Designing an antibody Fv against an ArsR-family transcriptional regulator

The residue that stands out in this site is a cysteine near the end of a helix, touched by both chains of the antibody. Cysteine is small and only weakly polar, so it suits greasy neighbors, yet charged residues sit close by. The target is a bacterial transcriptional regulator of the ArsR family, and the binder is an antibody Fv. The structures are computed, and so are the outcomes: a model judged each predicted interface, and nothing was measured in a lab.

Target sequence: METQDAVPALAALAQSTRLNAFRALVQAGPDGMAQGELARCLDVQPATLSFHLQQLEQAGLVHGRRQSRHIYYAADYEGMRRLLAFLTEDCCGGRPEICGDLANHAAECAADDGDGSS

Starting binder: VH: QVQLQQSGAELVKPGASVKLSCKASGYLSTLDMINWVRQRPEQGLEWIGWIRLKSGNTQYNEKFKGKATLTTDTSSSTAYMQLSRLTSEDSAVYFCARQYLLSPFDYWGQGTLVTVSA VL: DIVMTQSPATLSVTPGDRVSLSCRASQSISSNLHWYQQKSHESPRLLIKYASTLESGIPSRFSGSGSGSDFTLSINSVEPEDVGVYYCQNNRHMTATFGAGTKLELK

Computed backbone of the complex, before any changes:
């Protein structure tokens, strides 16, 4: 991932509804949430949420899928990993103490994805 | 950090109503919810419902519909639970707990003891 | 309606023991499973979130595993201060359901 890819991803997150939607989907895990449930979780109108989810999806941060009569959204864990890896690349000039636990959190996300299977 | 301060113990007669309070202090999001949990003597935890502090939106456990009514005062960041038509089975400790989006309950109040006695 | 079943109801242990507490959901809840500890006369305390993520400030002897419908809380070397009741909780679909709890006590 390069700066030209990271800027649109950061811009997509730079809005309160989109940031909260992304965080809720991360909390929901790999199976994600139905769009109607997410709208209730965020206390927003469904049409407003749909617009924001399109922005997040275009930035590679979430995926939509149709299941039955519902559209489910989930966080794009690969997109998230690429963005975090880019932001922490070279860990502040080779000084990992500056970045703290950010590298550990990225590794946890990569290792944890299997817990959602049933 | 967030702190939840609950109102003091209540001793009430059967058939009465009681209104318990849970005051949140510290940094709170507009999406924070206050959950209410009952614990009867020597028993487990029972979820009653949640209220969104900012909007007043609620969701109840069906078991407690008609027994519990959740309200909020946004100016004081205080959630309330009214328990109606009290019986001895309502004697319990009632906890409030904070939830952000789909998070677990990370901050808990100290509990309010309600005793229903003739 | 999701039912959370915890076993055993009571677990008697000696300090230093490795123990495992079971929690089973009646339906798949993905990883929306959290563990709480409640000591006598205290409020519950969050231990493990999202099945396996240790809450900040919780000792590393605690760990969680599982997904879907079968979950485990492990304590790799029990200490006397670990006495209390352990509850699992599902909060999928913006509700909350607690298991009946497992009481951990010293022999």
């Amino acid at each position: 991932m390069e700066t030209q890819d990271a800027v649109p991803a950061l811009a997509a997150l730079a809005q309160s509804t989109r940031l909260n939607a992304f965080r809720a989907l991360v909390q929901a895990g790999p199976d994600g949430m139905a769009q109607g449930e997410l709208a209730r979780c965020l206390d927003v109108q469904p049409a407003t949420l749909s617009f924001h989810l399109q922005q997040l999806e275009q930035a590679g941060l979430v995926h939509g899928r149709r299941q039955s009569r519902h559209i489910y959204y989930a966080a794009d864990y690969e997109g998230m990993r690429r963005l975090l890896a880019f932001l922490t690349e070279d860990c502040c000039g080779g000084r990992p103490e500056i970045c703290g636990d950010l590298a550990n959190h990225a590794a946890e996300c990569a290792a944890d994805d299997g817990d959602g299977s049933s | 950090q967030v702190q939840l301060q609950q109102s003091g113990a209540e001793l009430v007669k059967p058939g009465a109503s009681v209104k318990l309070s849970c005051k949140a202090s510290g940094y709170l999001s507009t999406l924070d919810m206050i959950n209410w949990v009952r614990q009867r003597p020597e028993q487990g935890l029972e979820w009653i419902g949640w209220i969104r502090l900012k909007s007043g939106n609620t969701q109840y456990n069906e078991k407690f519909k008609g027994k519990a009514t959740l309200t909020t005062d946004t100016s004081s960041s205080t959630a309330y639970m009214q328990l109606s038509r009290l019986t001895s089975e309502d004697s319990a400790v009632y906890f409030c707990a904070r939830q952000y989006l789909l998070s677990p309950f990370d901050y808990w109040g100290q509990g309010t003891l309600v005793t229903v006695s003739a | 309606d999701i039912v959370m079943t915890q076993s055993p109801a009571t677990l008697s242990v000696t300090p230093g023991d490795r123990v495992s507490l079971s929690c089973r959901a009646s339906q798949s809840i993905s990883s929306n499973l959290h563990w709480y500890q409640q000591k006598s006369h205290e409020s519950p305390r969050l231990l493990i979130k999202y099945a396996s993520t240790l809450e900040s400030g919780i000792p590393s002897r605690f760990s969680g595993s599982g997904s879907g419908s079968d979950f485990t809380l492990s304590i790799n070397s029990v200490e006397p201060e670990d006495v209390g009741v352990y509850y699992c909780q599902n909060n999928r679909h913006m509700t909350a359901t607690f298991g009946a709890g497992t009481k951990l006590e010293l022999k």

Residues are numbered straight along each chain, not by an antibody scheme. The cysteine is C41. Around it lie target helix residues N20, R23, A24, Q27, A28, E37, R40 and L42, and loop residues G29 to M33 and D43. In the starting model, VH L101 and L102 and VL M94 packed against C41, while VH R52 hydrogen-bonded to the backbone of R40 and C41. VH S55 and N57 reached D43. Each candidate below was built on the running best, which at first was this starting design.

The first candidate carried VL T53I, in CDR-L2. T53 had no steady contact with the target. Incorporating T53I was predicted not to alter affinity, so the running best stayed as it was. I53 found no steady contact either, and a side chain that doesn't reach the target probably has little to change.

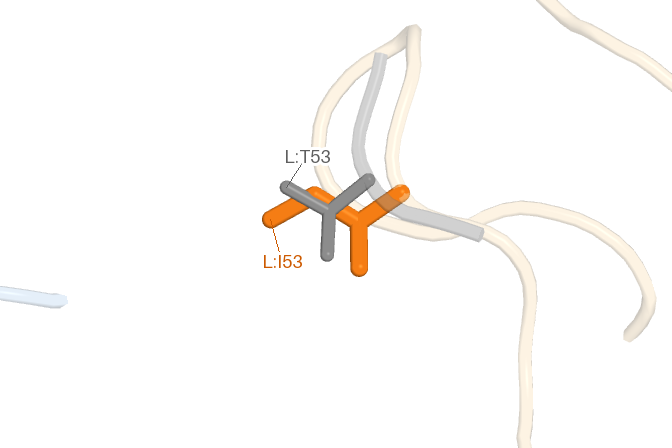
VL T53I, with the old side chain in gray and the new one in orange; target residues are drawn in blue in these close-ups, but none is close enough to appear here. Throughout, dashed lines are the polar contacts of just the one model drawn; the text counts only contacts that most of the models share.

The next candidate combined VH L102V, VL S30H and VL Y50F. L102, in CDR-H3, packed on target Q27, A28, M33 and C41 and hydrogen-bonded to Q27 through its own backbone. S30 lightly touched P30 and D31, and Y50 packed on Q27. Affinity of the binder for the target following L102V/S30H/Y50F, with the running best as reference, was predicted to decrease, and the candidate was dropped. H30 gained a hydrogen bond to D31 and F50 kept its packing, but V102 lost A28, C41 and the backbone bond. Valine's smaller side chain may fill this surface less well, though the three substitutions can't be separated.

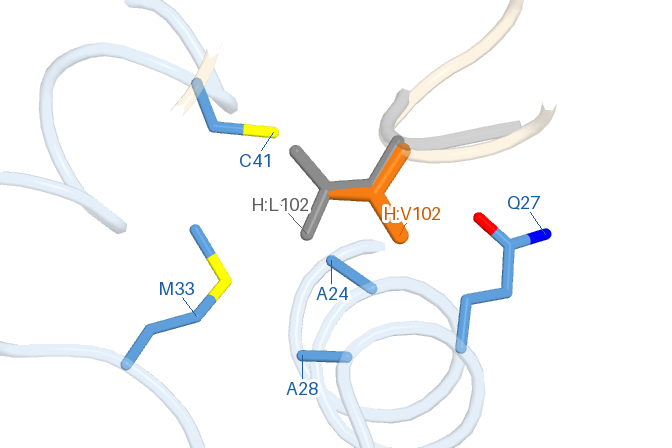
VH L102V near target residues A24, Q27, A28, M33 and C41.

VH Y100L came next, alone. Y100, in CDR-H3, hydrogen-bonded to target N20 and packed on R23. If you made Y100L in this binder, binding to the target was predicted to go up, and the candidate became the running best. L100 itself only grazed R23 and Q27. Elsewhere, VH Q59 gained a hydrogen bond to R40 and L101 now packed on N20. Those gains may have helped, but position 100 lost contacts, so the local picture doesn't explain the result.

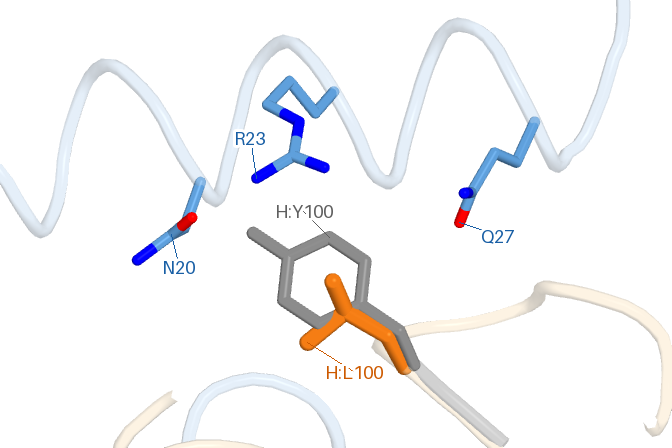
VH Y100L near target residues N20, R23 and Q27.

Another candidate joined VH R52Y, VH N57R and VL H93Y. R52, in CDR-H2, hydrogen-bonded to the backbone of R40 and C41 and formed a salt bridge with D43. N57 hydrogen-bonded to D43, and H93, in CDR-L3, bonded to and packed on E37. Following R52Y/N57R/H93Y, this binder was predicted to bind the target more weakly, so the running best was kept. Y52 held its backbone bonds and R57 took over the salt bridge, but Y93 scarcely met E37 and Q59 lost R40. Since the charge pairing with D43 survived, the weakened contact at E37 is one plausible cause, not an isolated one.

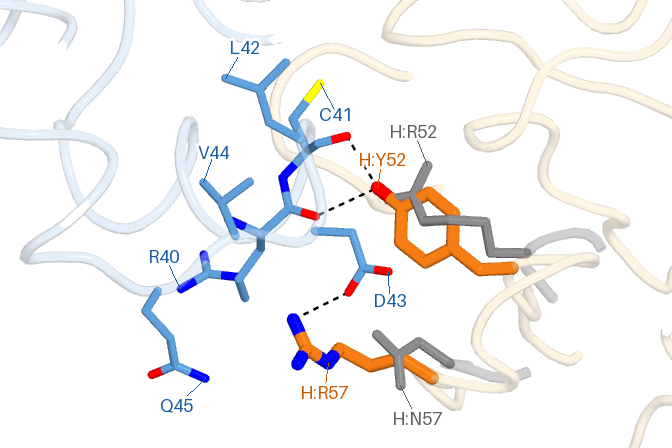
VH R52Y and N57R near target residues R40, C41, L42, D43, V44 and Q45.

VH R52V, VH S55I and VL Y50G were then tried together. R52 had the same contacts as before, S55 hydrogen-bonded to D43, and Y50 packed on Q27. The thing to know about R52V/S55I/Y50G is that it was predicted to weaken the interaction with the target by a large margin. The running best stood. The model could not place this variant with confidence, so there are no new contacts to read. Valine and isoleucine can offer D43 neither a charge nor a side-chain hydrogen bond, which may be part of the trouble.

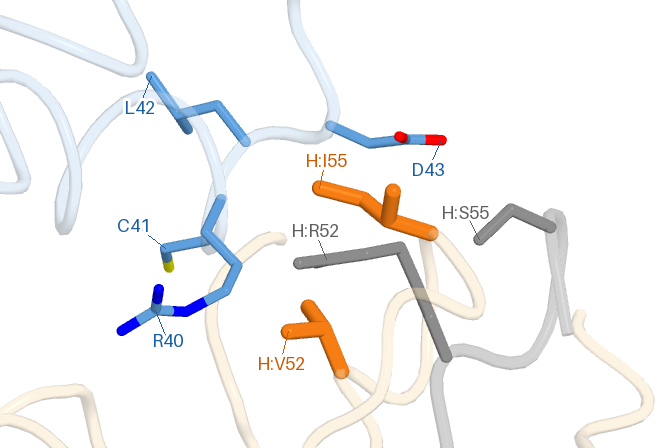
VH R52V and S55I near target residues R40, C41, L42 and D43.

The following candidate held VH L101F, VH S103Y and VL H93W. L101 packed on N20, R23, A24 and C41, S103 lightly touched Q27, and H93 bonded to E37. Incorporating L101F/S103Y/H93W was predicted to reduce affinity greatly, and the running best was unchanged. The binder shifted on the target. F101 packed on N20, C41 and L42 and Y103 bonded to R23, but W93 had no steady contact and L102 gave up A28 and M33. Three bulkier side chains may simply have been too much for the original fit.

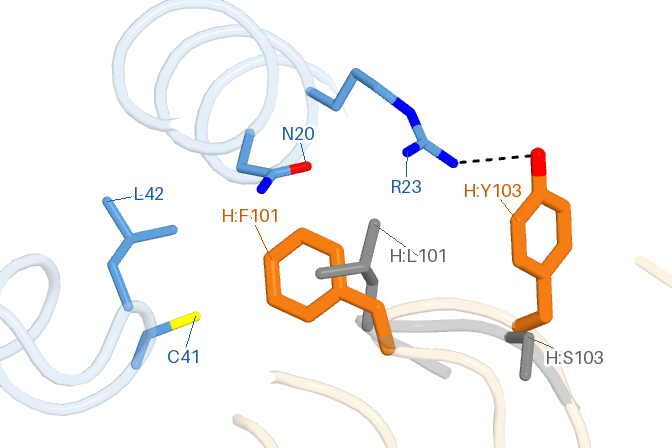
VH L101F and S103Y, with the old binder laid onto the new pose, near target residues N20, R23, C41 and L42.

VH L31Y, VH M33D and VL S31T made up the next candidate. L31, in CDR-H1, packed on N20 and L42, while M33 and VL S31 had no steady contact. Affinity of the binder for the target following L31Y/M33D/S31T, with the running best as reference, was predicted to increase, so all three were carried forward. Y31 kept its packing and added a hydrogen bond to the backbone of L42. D33 still touched nothing steadily, and T31 only brushed G29 and P30. R52 lost its bond to R40 and S55 its bond to D43. Tyrosine's added hydroxyl is a likely contributor, but the trio was never split.

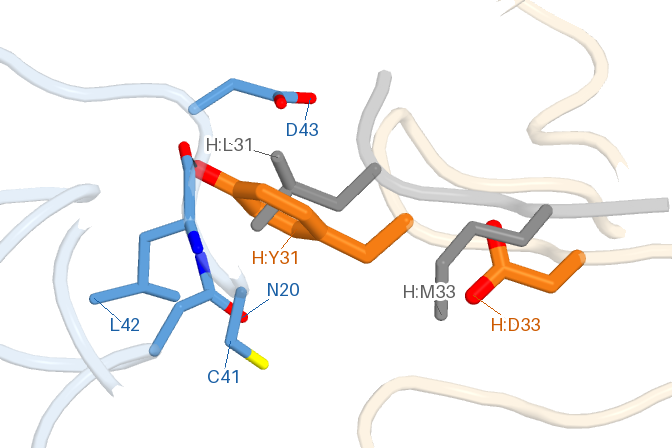
VH L31Y and M33D near target residues N20, C41, L42 and D43.

VH Y31N, VH R52D and VL N32Q were tested on this new design. Y31 had the contacts just described, and R52 bonded to the backbone of C41 and paired with D43. N32, in CDR-L1, hydrogen-bonded to the backbone of Q27 and packed on A28. If you made Y31N/R52D/N32Q in this binder, binding to the target was predicted to go down sharply, and the candidate was set aside. No reliable placement emerged. An aspartate at 52 would face D43 with like charge, a probable source of repulsion.

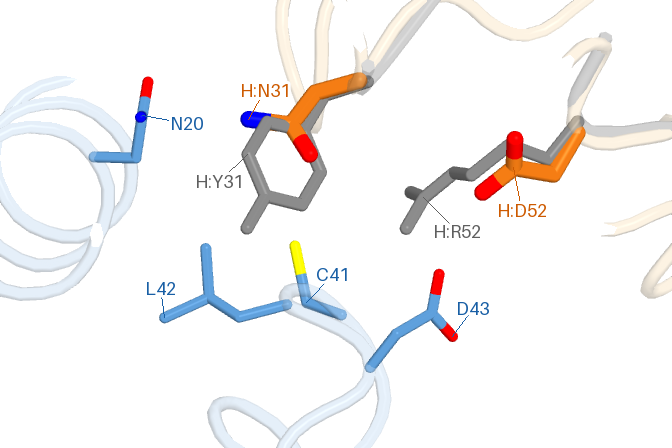
VH Y31N and R52D, laid onto the earlier design's pose, near target residues N20, C41, L42 and D43.

Next were VH S103T, VL S30L and VL N32D. S103 lightly touched Q27, S30 packed on D31, and N32 held the Q27 backbone and A28. Following S103T/S30L/N32D, this binder was predicted to bind the target far more weakly, and the running best remained. Again the model gave no dependable pose. Greasy leucine is a poor match for charged D31, which may have contributed.

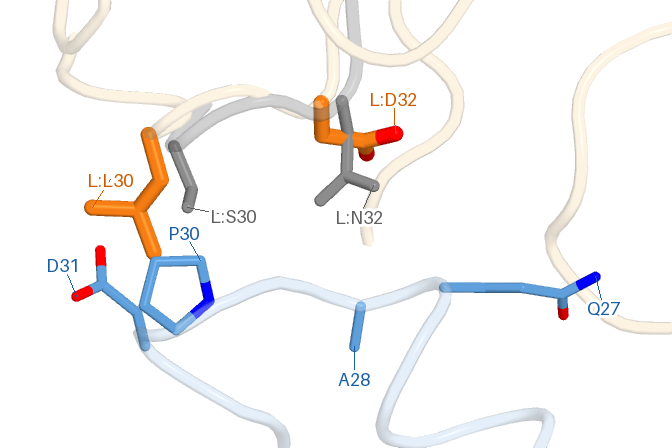
VL S30L and N32D, laid onto the earlier design's pose, near target residues Q27, A28, P30 and D31.

VH L101G was a single substitution. L101 made light contact with N20, R23, A24, Q27, C41 and L42. The thing to know about L101G is that it was predicted to weaken the interaction with the target severely, and it was not kept. The pose could not be trusted. Glycine has no side chain, so it probably leaves a gap where leucine met all six residues.

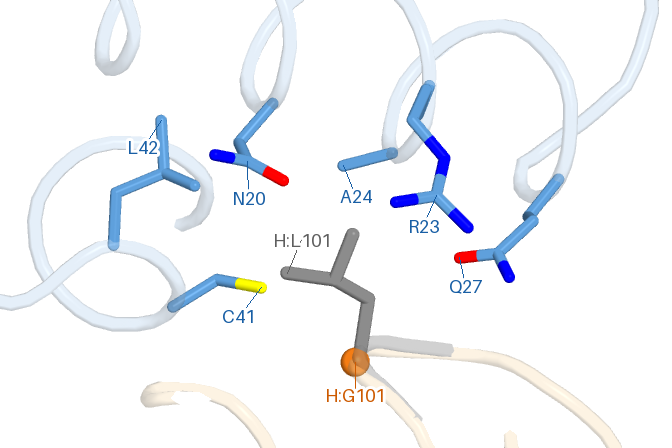
VH L101G, laid onto the earlier design's pose, near target residues N20, R23, A24, Q27, C41 and L42.

VL S30A was also made alone, at the serine packed on D31. Incorporating S30A was predicted to reduce affinity, so the running best held. A30 only skimmed D31. VL R92 formed a salt bridge with D31 but lost its hydrogen bonds to the backbone of A28 and G32. Alanine lacks serine's hydroxyl, which may suit charged D31 less.

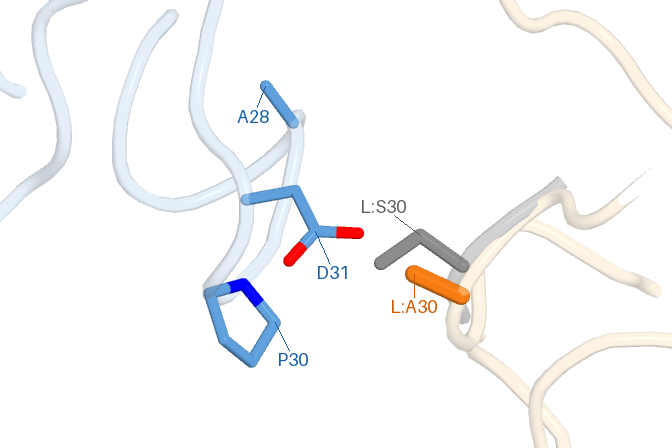
VL S30A near target residues A28, P30 and D31.

VL Y50S changed the tyrosine packed on Q27. Affinity of the binder for the target following Y50S, with the running best as reference, was predicted to be maintained; the running best was left in place. S50 touched Q27 only lightly. N32 gained a bond to the backbone of A28 as R92 lost its own, an exchange that may have balanced out.

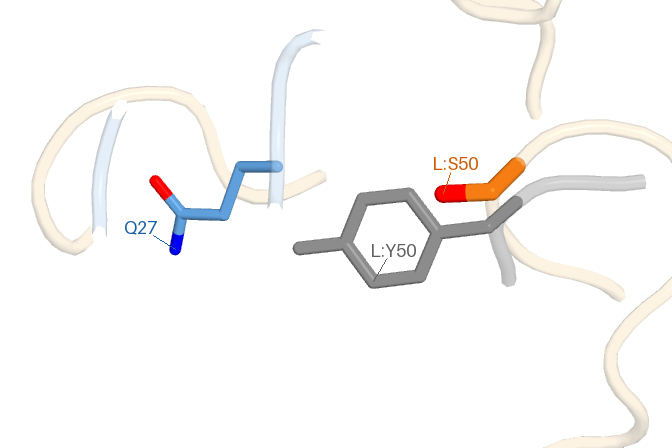
VL Y50S near target residue Q27.

VL R92F replaced an arginine in CDR-L3 that hydrogen-bonded to the backbone of A28 and G32. If you made R92F in this binder, binding to the target was predicted to go down, and the substitution was not adopted. F92 made no steady contact, and N32 lost its bond to the Q27 backbone. Phenylalanine's side chain cannot make the hydrogen bonds arginine did, the likeliest reason.

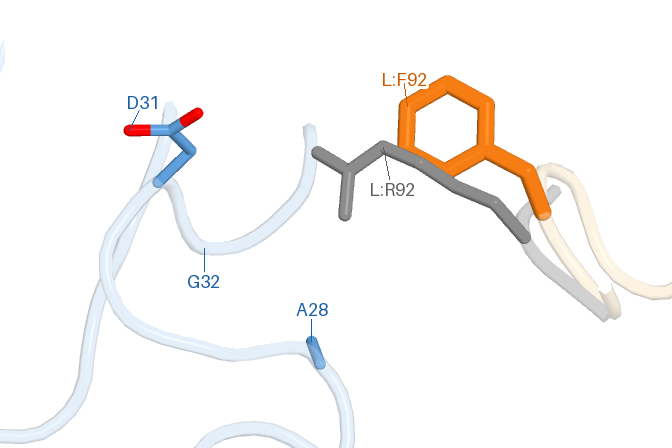
VL R92F near target residues A28, D31 and G32.

VH L100F returned to position 100, where L100 hydrogen-bonded to Q27 through its own backbone. Following L100F, this binder was predicted to bind the target more strongly, and it became the running best. F100 kept that bond and packed on R23. Aromatic rings often sit well against arginine, though the original Y100 also packed there and ranked below leucine, so the ring alone may not be the whole story.

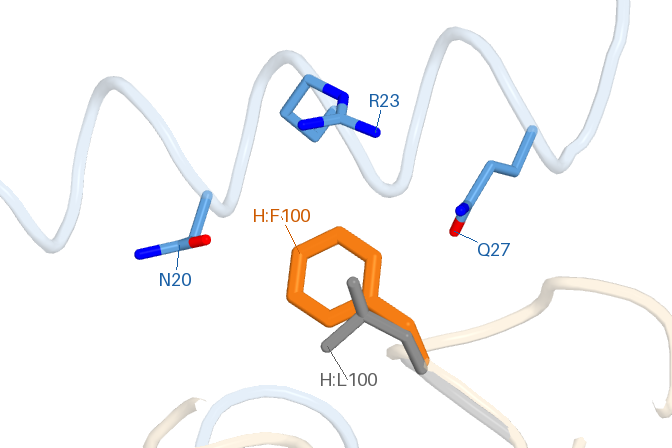
VH L100F near target residues N20, R23 and Q27.

VL Y50L revisited the tyrosine that packed on Q27. The thing to know about Y50L is that it was predicted to weaken the interaction with the target, so the running best was retained. L50 still packed on Q27, but L102 lost its packing there, N32 lost A28, and R92 lost its bond to the A28 backbone. Leucine offers no polar group to glutamine, whereas tyrosine and serine do, a difference that may matter.

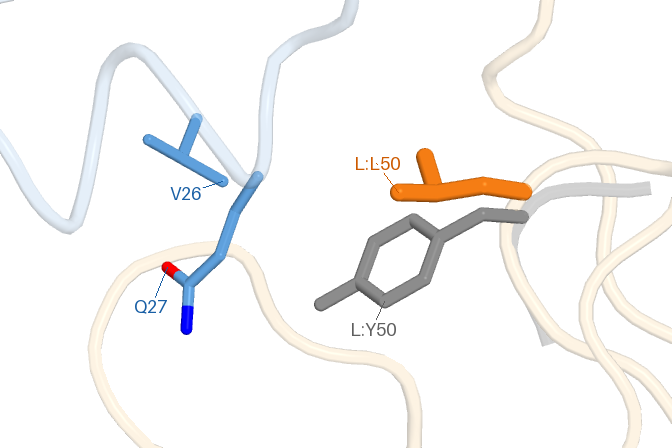
VL Y50L near target residues V26 and Q27.

The overall best is therefore the design with VH L31Y, M33D and Y100F (reached through leucine) and VL S31T. Its predicted affinity is far above that of the starting binder, and its modelled interface is confident.

Final binder: VH: QVQLQQSGAELVKPGASVKLSCKASGYLSTYDDINWVRQRPEQGLEWIGWIRLKSGNTQYNEKFKGKATLTTDTSSSTAYMQLSRLTSEDSAVYFCARQFLLSPFDYWGQGTLVTVSA VL: DIVMTQSPATLSVTPGDRVSLSCRASQSISTNLHWYQQKSHESPRLLIKYASTLESGIPSRFSGSGSGSDFTLSINSVEPEDVGVYYCQNNRHMTATFGAGTKLELK

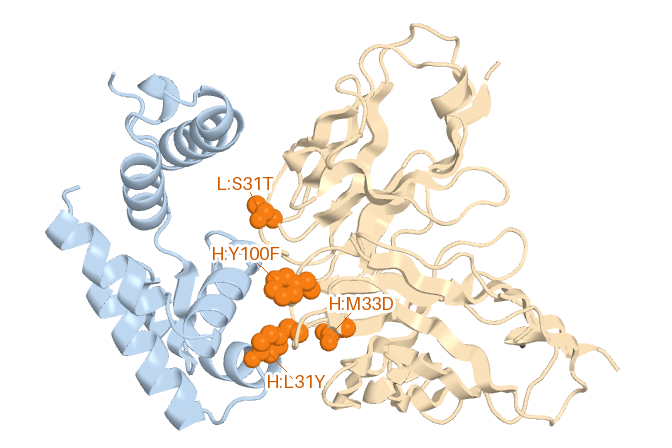
The whole final complex, with the target in pale blue, the binder in pale orange, and the side chains that differ from the start as orange spheres.

What does this target want from a binder? The predictions favor a greasy CDR-H3 core. VH L101 should stay leucine: glycine alone was very costly, and phenylalanine fell in a losing combination. Leucine at 102 also looks worth keeping, though valine was tried only alongside other changes. At 100, a nonpolar side chain is favored, with phenylalanine ahead of leucine beside R23.

Around that core, the predictions favor polar partners. An arginine at VH 52 suits D43 and the nearby backbone; every replacement lost, always in company, and an acidic one seems especially unwise. Tyrosine at VH 31 can both pack on N20 and L42 and bond to the backbone. On VL, R92 and S30 are supported by single substitutions, and N32 by its contacts and two losing combinations. H93 is best left to meet E37, with the same caveat about combinations. Position 50 tolerates serine in place of tyrosine but not leucine. What to avoid is bulk crowded around L101, greasy side chains facing D31 or D43, and the loss of side chains that hold the target's backbone.